Researcher: A protein surface that mixes greasy and charged side chains poses a chemical problem: a binder must shield the nonpolar groups from water while finding partners for any polar ones it buries. Here the surface belongs to a putative biotin/lipoyl attachment domain from Pseudomonadota, and the binder is an antibody Fv.

Target sequence: MSDIKIDEALWASSIFPEGTLVRWLVPDGASVAAGHGIAVVRIEDALHEITAPSDGRITIVAGENSVVDPGALIATLSE

Starting design: VH: QVQLQESGPGLVKPSETLSLTCTVSGFSVSIEEWHWVRQAPGKGLEWLGVIMSNGSTAYNTPFTSRLTISVDTSKNQFSLKLSSVTAADTAVYYCARQPGLTRYHWGQGTLVTVSS VL: EIVLTQSPDFQSVTPKEKVTITCRASQSVDKFLHWYQQKPDQSPKLLIKHATELASGIPSRFSGSGSGTDFTLTINSLEAEDAATYYCQQQLTALITFGQGTKLEIK

Folding the sequences together gives this model.
């Protein structure tokens, strides 16, 4: 089981410390492959598609429309 | 590389069930999301529905009573059944894969004609 | 539910001209609006994702703008190969809808 955290680098050129988890692209419990788009986060006016780091089953932690910080845990991935 | 190929009868009689199969190569059908879209001759694209990796489905509203999308993991296929067809259901039918918003793969499309 | 209305339905255009196609949503779709190009006898091809992002391999003469309910696809210097039908598509939720299409032909 591994954590899916939002990459801090997404804020590299931003002065705003917050993002919003706008949408989940997969339902809770979905099976995904590495590189599968799983969520969309807004930082300022930019949308960022978050991808699965490995194959596995997603357990969603962060809800849609929630505030997310750099490094936030948004889901876990189990084999 | 992922490939999708539609198959099924090209001619279906009114009131019968239209049945199509999409064969997936290069990727497992049990992962991600699988869509059906159609296009009547000379008309625009119409989304029919999706089946997700957890088995859940969502169908476009006009089709909720007539449409069934299912998966056969042993054959690496997903299928469409549309009941009680009429001439209005004549179209090119596409199967498609959408692994997130940035990677959309389409089949070649297959024409299904509904006629007596 | 969410209806996308494109304008114009059809346009006859001259190479090198700037072309603008609009898409209006019946309710806000935020930036979950995508543009597709479809040439005769071909499957649709993604041009613009998330209203403004150019898809991989798409020429820079294509651009998208808008958010909420009003969206625009722009072709800044039309080439003959751009003759096609263009569709907007929304995916705010799992339910997808397409606009009715805009057909571009070369004069």
């Amino acid at each position: 089981m591994s954590d899916i955290k939002i990459d801090e680098a997404l804020w590299a050129s931003s002065i705003f410390p917050e993002g919003t988890l706008v949408r989940w692209l997969v339902p809770d419990g979905a099976s995904v492959a590495a590189g599968h788009g799983i969520a969309v986060v807004r930082i300022e006016d930019a949308l960022h598609e978050i991808t699965a780091p490995s194959d596995g089953r997603i357990t969603i932690v962060a809800g849609e429309n929630s505030v997310v910080d750099p490094g936030a845990l948004i889901a876990t991935l189990s084999e | 590389q992922v490939q999708l190929q539609e198959s099924g009868p090209g001619l279906v009689k009114p009131s019968e069930t239209l049945s199509l199969t999409c064969t997936v190569s290069g990727f497992s059908v049990s992962i991600e999301e699988w869509h059906w879209v159609r296009q009547a001759p000379g008309k625009g694209l119409e989304w029919l529905g999706v089946i997700m990796s957890n088995g859940s489905t969502a169908y476009n509203t006009p089709f909720t009573s007539r449409l069934t999308i299912s998966v056969d993991t042993s054959k690496n296929q997903f299928s469409l059944k549309l009941s009680s067809v009429t001439a209005a259901d004549t179209a090119v039918y596409y199967c498609a894969r959408q692994p997130g918003l940035t990677r959309y793969h389409w089949g070649q499309g297959t024409l299904v004609t509904v006629s007596s | 539910e969410i209806v996308l209305t494109q304008s114009p339905d059809f346009q006859s255009v001259t190479p090198k001209e700037k072309v603008t196609i609009t898409c209006r949503a019946s309710q806000s779709v935020d930036k979950f609006l995508h543009w597709y190009q479809q040439k005769p006898d071909q499957s649709p091809k993604l041009l613009i994702k998330h209203a403004t992002e150019l898809a991989s391999g798409i020429p820079s003469r294509f651009s998208g703008s808008g958010s909420g309910t009003d969206f625009t696809l722009t072709i800044n210097s039309l080439e003959a190969e751009d003759a096609a039908t263009y569709y907007c598509q929304q995916q705010l939720t799992a339910l997808i809808t397409f606009g009715q299409g805009t057909k571009l032909e070369i004069k």

Modeller: Every structure and outcome here is a prediction, with no measurement behind it. HC and LC mark the binder's heavy and light chains, each numbered sequentially.

Researcher: The first trial pairs HC E32L in CDR-H1 with LC K31W in CDR-L1. How does it fare?

Modeller: It ranks lower than the parent sequence, meaning the best design so far, and is dropped. Both edits trade a charge for a hydrophobic side chain. Neither design has a reliable placement on the target, so contacts cannot explain the result.

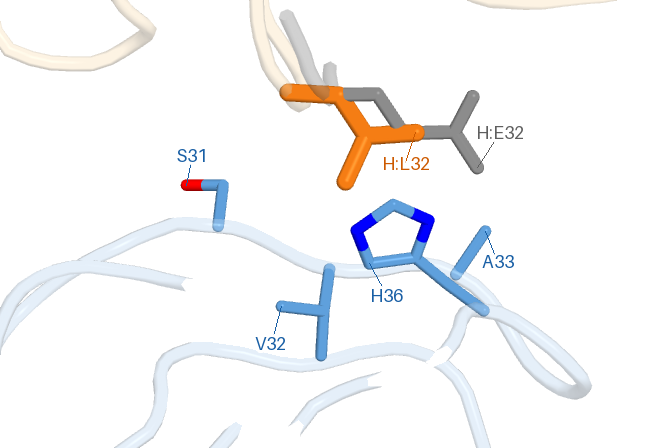
HC E32L near target Ser31, Val32, Ala33 and His36, with the old side chain gray, the new one orange and target residues blue. Each close-up shows one of several predicted models, with close polar atoms joined by dashes; the text goes by what most predictions agree on, which may be fewer bonds.

Researcher: What about HC N54Y in CDR-H2 with HC L101V in CDR-H3?

Modeller: That variant is expected to be a weaker binder. A small amide becomes an aromatic ring, and leucine becomes a shorter, beta-branched residue. The binding geometry stays uncertain, and neither edit can be blamed alone.

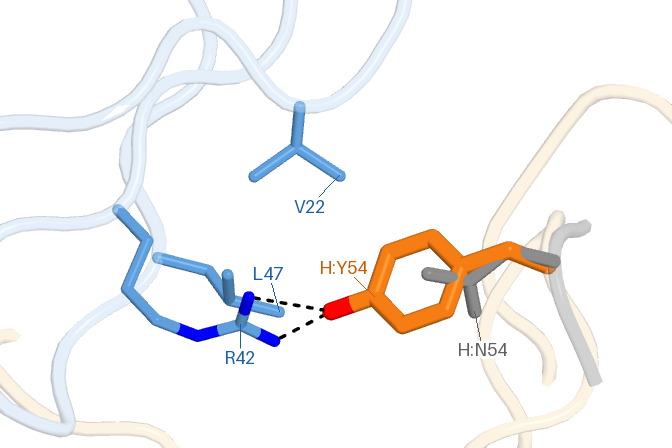
HC N54Y with target Val22, Arg42 and Leu47, the old binder overlaid on the new pose.

Researcher: And HC S53Q, also in CDR-H2?

Modeller: It is predicted to be damaging. Glutamine is polar like serine but longer and more flexible. Size may matter here, although there is no dependable complex to check that against.

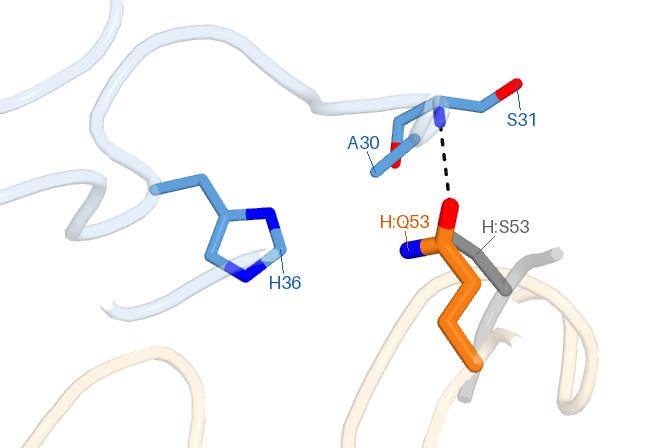
HC S53Q beside target Ala30, Ser31 and His36.

Researcher: What do HC T102K and R103L do together in CDR-H3?

Modeller: They are expected to reduce affinity. The positive charge moves back one position and a nonpolar side chain takes its old place. With the docking unresolved, the cause remains open.

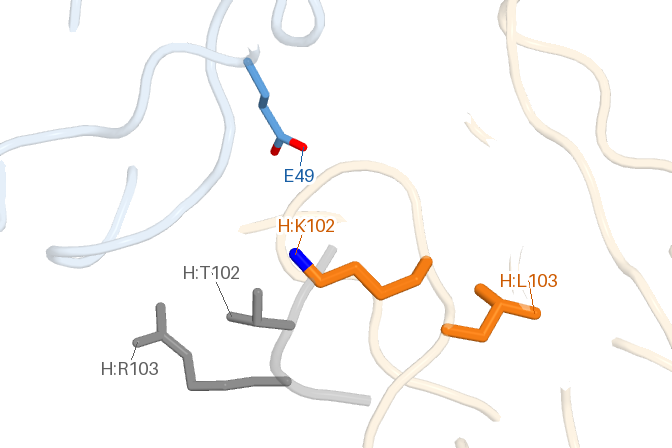
HC T102K and R103L with target Glu49, the old binder overlaid on the new pose.

Researcher: How does HC E33Y in CDR-H1 compare?

Modeller: It ranks lower. Exchanging this carboxylate for a large neutral ring still leaves the Fv without a settled position on the target.

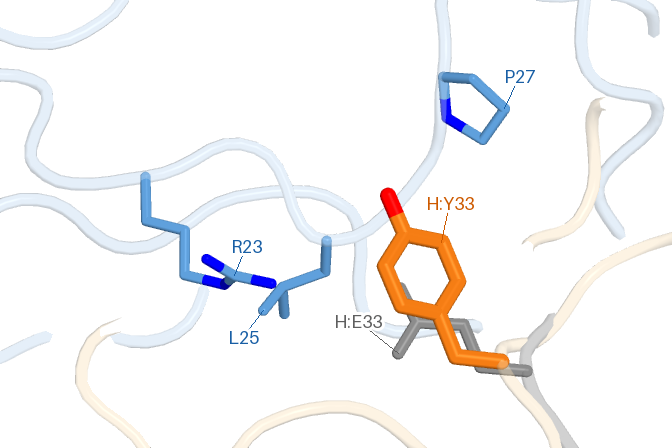
HC E33Y with target Arg23, Leu25 and Pro27, the old binder overlaid on the new pose.

Researcher: Suppose HC E32S is combined with HC R103H.

Modeller: The pair is predicted to be tolerated, ranking about level, so the parent sequence stays. An acid becomes a small alcohol and arginine a mostly neutral ring, roughly preserving net charge. The placement is too doubtful to interpret.

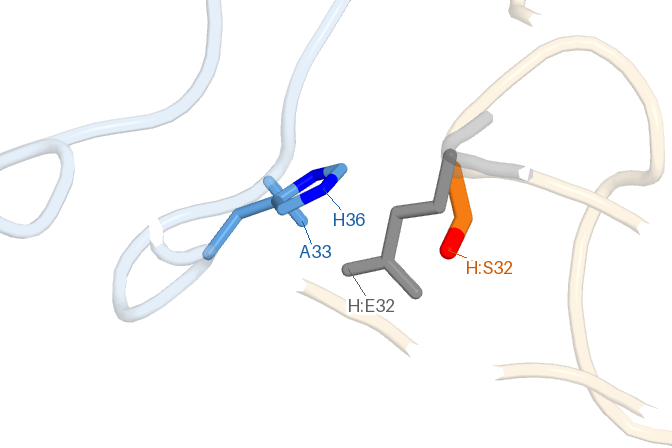
HC E32S near target Ala33 and His36.

Researcher: What happens with LC D30Y in CDR-L1?

Modeller: A weaker binder is expected, and the starting design remains the parent sequence. A short acid gives way to a bulky aromatic, but there are no trustworthy contacts to say why that ranks lower.

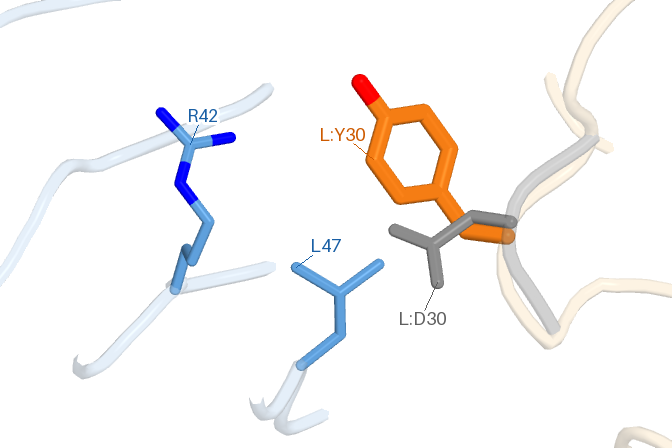
LC D30Y with target Arg42 and Leu47, the old binder overlaid on the new pose.

Researcher: What about HC E33N in CDR-H1 with HC M52Y in CDR-H2?

Modeller: This variant is expected to be a far stronger binder, and both edits enter the parent sequence. The Fv now adopts a defined pose. HC Tyr52 rests against target Pro27, in a loop, while HC Asn33 grazes target Leu25, Val26 and His36. Aromatic rings often pair well with proline, and a neutral amide costs less to bury than a carboxylate. Either could contribute, and this trial cannot divide the credit. Merely removing the acid seems insufficient, since HC E33Y does that too.

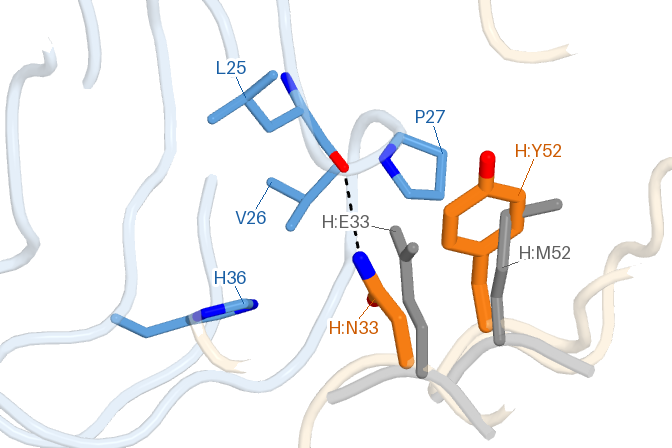
HC E33N and M52Y with target Leu25, Val26, Pro27 and His36.

Researcher: On that background, what does LC F32L do in CDR-L1?

Modeller: It is predicted to be advantageous and is carried forward. LC Phe32 lies across target Val22, Arg23, Val40 and Leu47, all in strands. Leucine keeps only the Val40 and Leu47 contacts, while LC Asp30 newly meets target Arg42. The smaller hydrophobe may let the loop seat better, even though it touches less of the target itself.

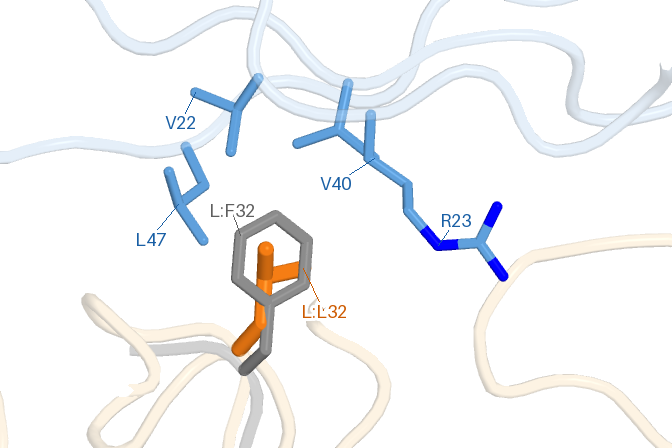
LC F32L with target Val22, Arg23, Val40 and Leu47.

Researcher: How does HC Y52N fare?

Modeller: It ranks far lower, so tyrosine stays. The ring that covers target Pro27 is gone, and the whole pose becomes uncertain again. Because HC Asn33 is still present, this suggests that the ring is an anchor that a small amide cannot replace.

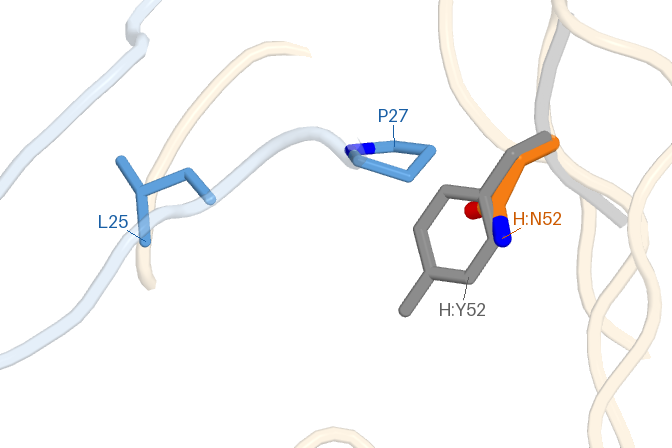
HC Y52N beside target Leu25 and Pro27.

Researcher: And HC N54L, further along that loop?

Modeller: It is expected to reduce affinity sharply. HC Asn54 sits against target Pro27 and hydrogen bonds to the backbone of target Asp28. Leucine is similar in size, but its side chain cannot form that bond, and the variant has no clear docking position. The amide's polarity is probably what this spot needs.

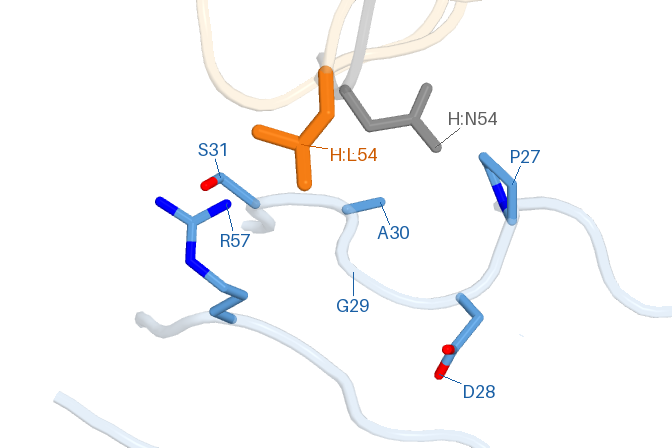
HC N54L with target Pro27, Asp28, Gly29, Ala30, Ser31 and Arg57, the variant overlaid on the earlier design's pose.

Researcher: What follows from HC P99T in CDR-H3?

Modeller: The edit is expected to enhance affinity and joins the parent sequence. Both proline and threonine make a main-chain hydrogen bond with the backbone of target Gly37, but threonine also leans against target His36. That added contact, or release from proline's rigid ring, may outweigh the accompanying loss of contact between LC Leu32 and target Val40.

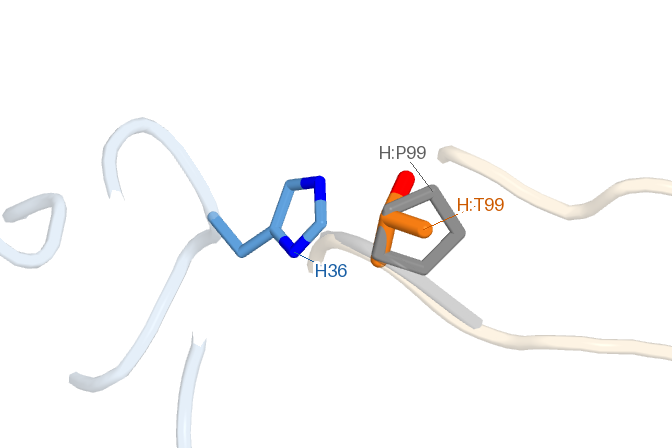
HC P99T beside target His36.

Researcher: What about two aromatics, HC E32F and LC D30W?

Modeller: Predicted affinity is about unchanged, and neither edit is kept. HC Glu32 has a backbone-to-backbone hydrogen bond with target Ser31, and it both touches and hydrogen bonds to target His36. Phenylalanine lies against target Ala33 and His36 without those bonds, and HC Phe27 loses its own contact with Ala33. LC Trp30 still meets target Arg42 but gives up the salt bridge that LC Asp30 makes. Larger nonpolar surfaces may compensate for the lost polar bonds, or one edit may offset the other.

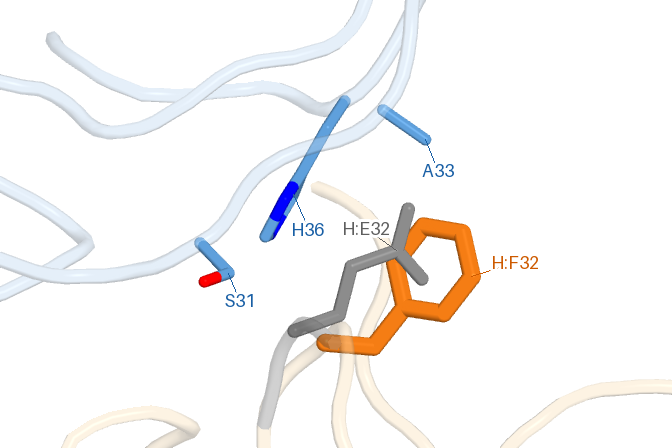
HC E32F with target Ser31, Ala33 and His36.

Researcher: How do HC R97N and L101H, both in CDR-H3, compare with the parent sequence?

Modeller: Together they are predicted to be damaging. HC Arg97 only brushes target His36, and asparagine there has no lasting contact. HC His101 retains leucine's contacts with target Leu25 and Val40, along with the hydrogen bond from its own backbone to target Glu49. A polar ring may suit those aliphatic neighbours poorly, but the contacts change little and either edit could be responsible.

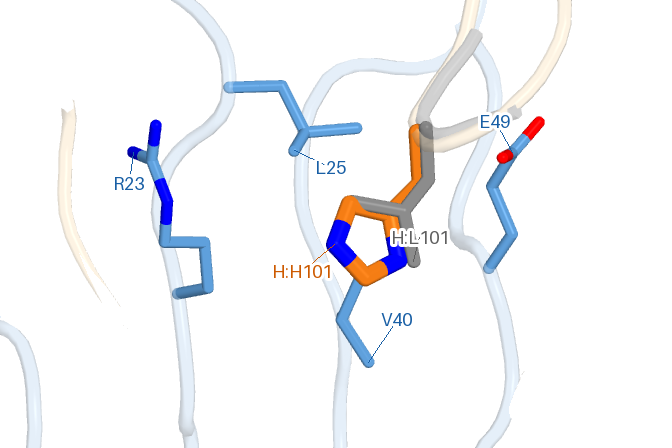
HC L101H with target Arg23, Leu25, Val40 and Glu49.

Researcher: What does HC G100I do in the same loop?

Modeller: It is expected to give a much weaker binder. HC Gly100 skims target Leu25, Gly37 and Glu49. Isoleucine presses against Gly37 and Glu49, and LC Leu32 regains target Val40, but the salt bridge from HC Arg103 to target Glu49 disappears. The branched side chain may crowd that ion pair or prevent a backbone shape that glycine allows.

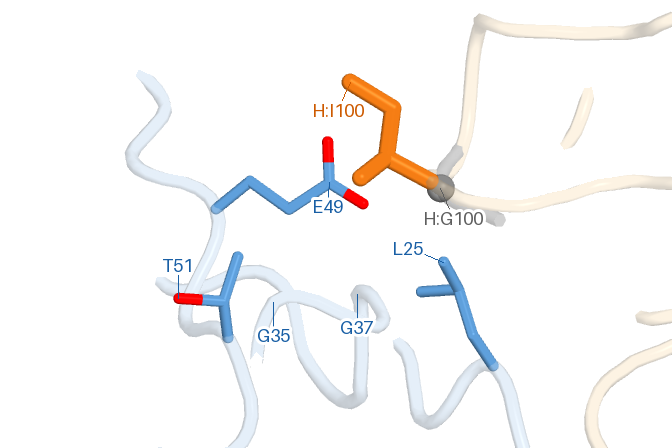
HC G100I with target Leu25, Gly35, Gly37, Glu49 and Thr51.

Researcher: And HC L101Y on its own?

Modeller: It ranks lower, so leucine stays. Tyrosine keeps the same contacts with target Leu25 and Val40 and the backbone bond to target Glu49. Elsewhere, LC Lys31 loses both its hydrogen bond to the backbone of target Asp45 and its contact with target Leu47. The larger ring may shift how the light chain sits.

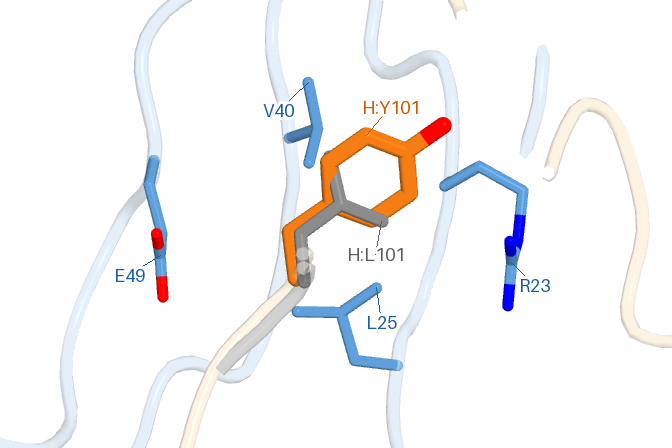
HC L101Y with target Arg23, Leu25, Val40 and Glu49.

Researcher: Which design ranks highest overall?

Modeller: The one carrying HC E33N, M52Y and P99T with LC F32L. It ranks far higher than the start, and its interface is predicted with confidence.

Final design: VH: QVQLQESGPGLVKPSETLSLTCTVSGFSVSIENWHWVRQAPGKGLEWLGVIYSNGSTAYNTPFTSRLTISVDTSKNQFSLKLSSVTAADTAVYYCARQTGLTRYHWGQGTLVTVSS VL: EIVLTQSPDFQSVTPKEKVTITCRASQSVDKLLHWYQQKPDQSPKLLIKHATELASGIPSRFSGSGSGTDFTLTINSLEAEDAATYYCQQQLTALITFGQGTKLEIK

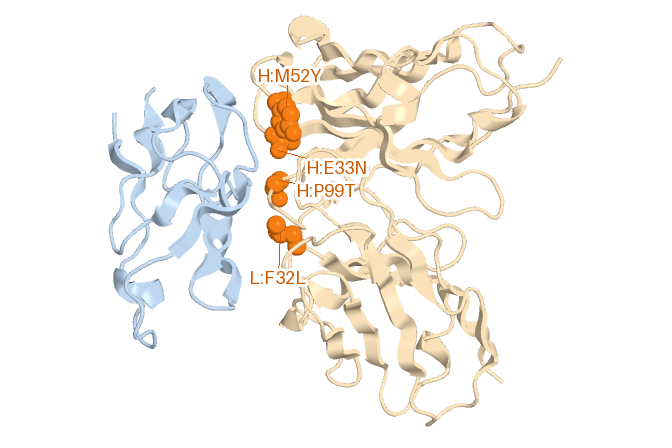
The whole final complex, with the target pale blue, the binder pale orange and side chains that differ from the start as orange spheres.

Researcher: What does this target want from a binder?

Modeller: The predictions favor a close chemical match to the target loop around Pro27: an aromatic ring at HC 52 to cover the proline, and an amide at HC 54 to bond to the neighbouring backbone. In the final model, HC Asn33 and Ser53 also hydrogen bond to target backbone, at Leu25 and Ser31 respectively, so small polar side chains appear to suit both positions.

In CDR-H3, they favor threonine at HC 99 against target His36, glycine at HC 100, and leucine at HC 101 over target Leu25 and Val40, with HC Arg103 pairing with target Glu49. On the light chain, leucine is preferred to phenylalanine at LC 32 beside target Leu47, while LC Lys31 reaches the backbone of target Asp45. HC Glu32 and LC Asp30 supply polar partners for target His36 and Arg42, although replacing both with aromatics is predicted to be tolerated.

The predictions argue most strongly against giving up the ring at HC 52, replacing the amide at HC 54 with a hydrophobe, or adding bulk at HC 100. They also disfavor tyrosine at HC 101, so a larger side chain should be judged by what it disturbs elsewhere as well as by what it touches.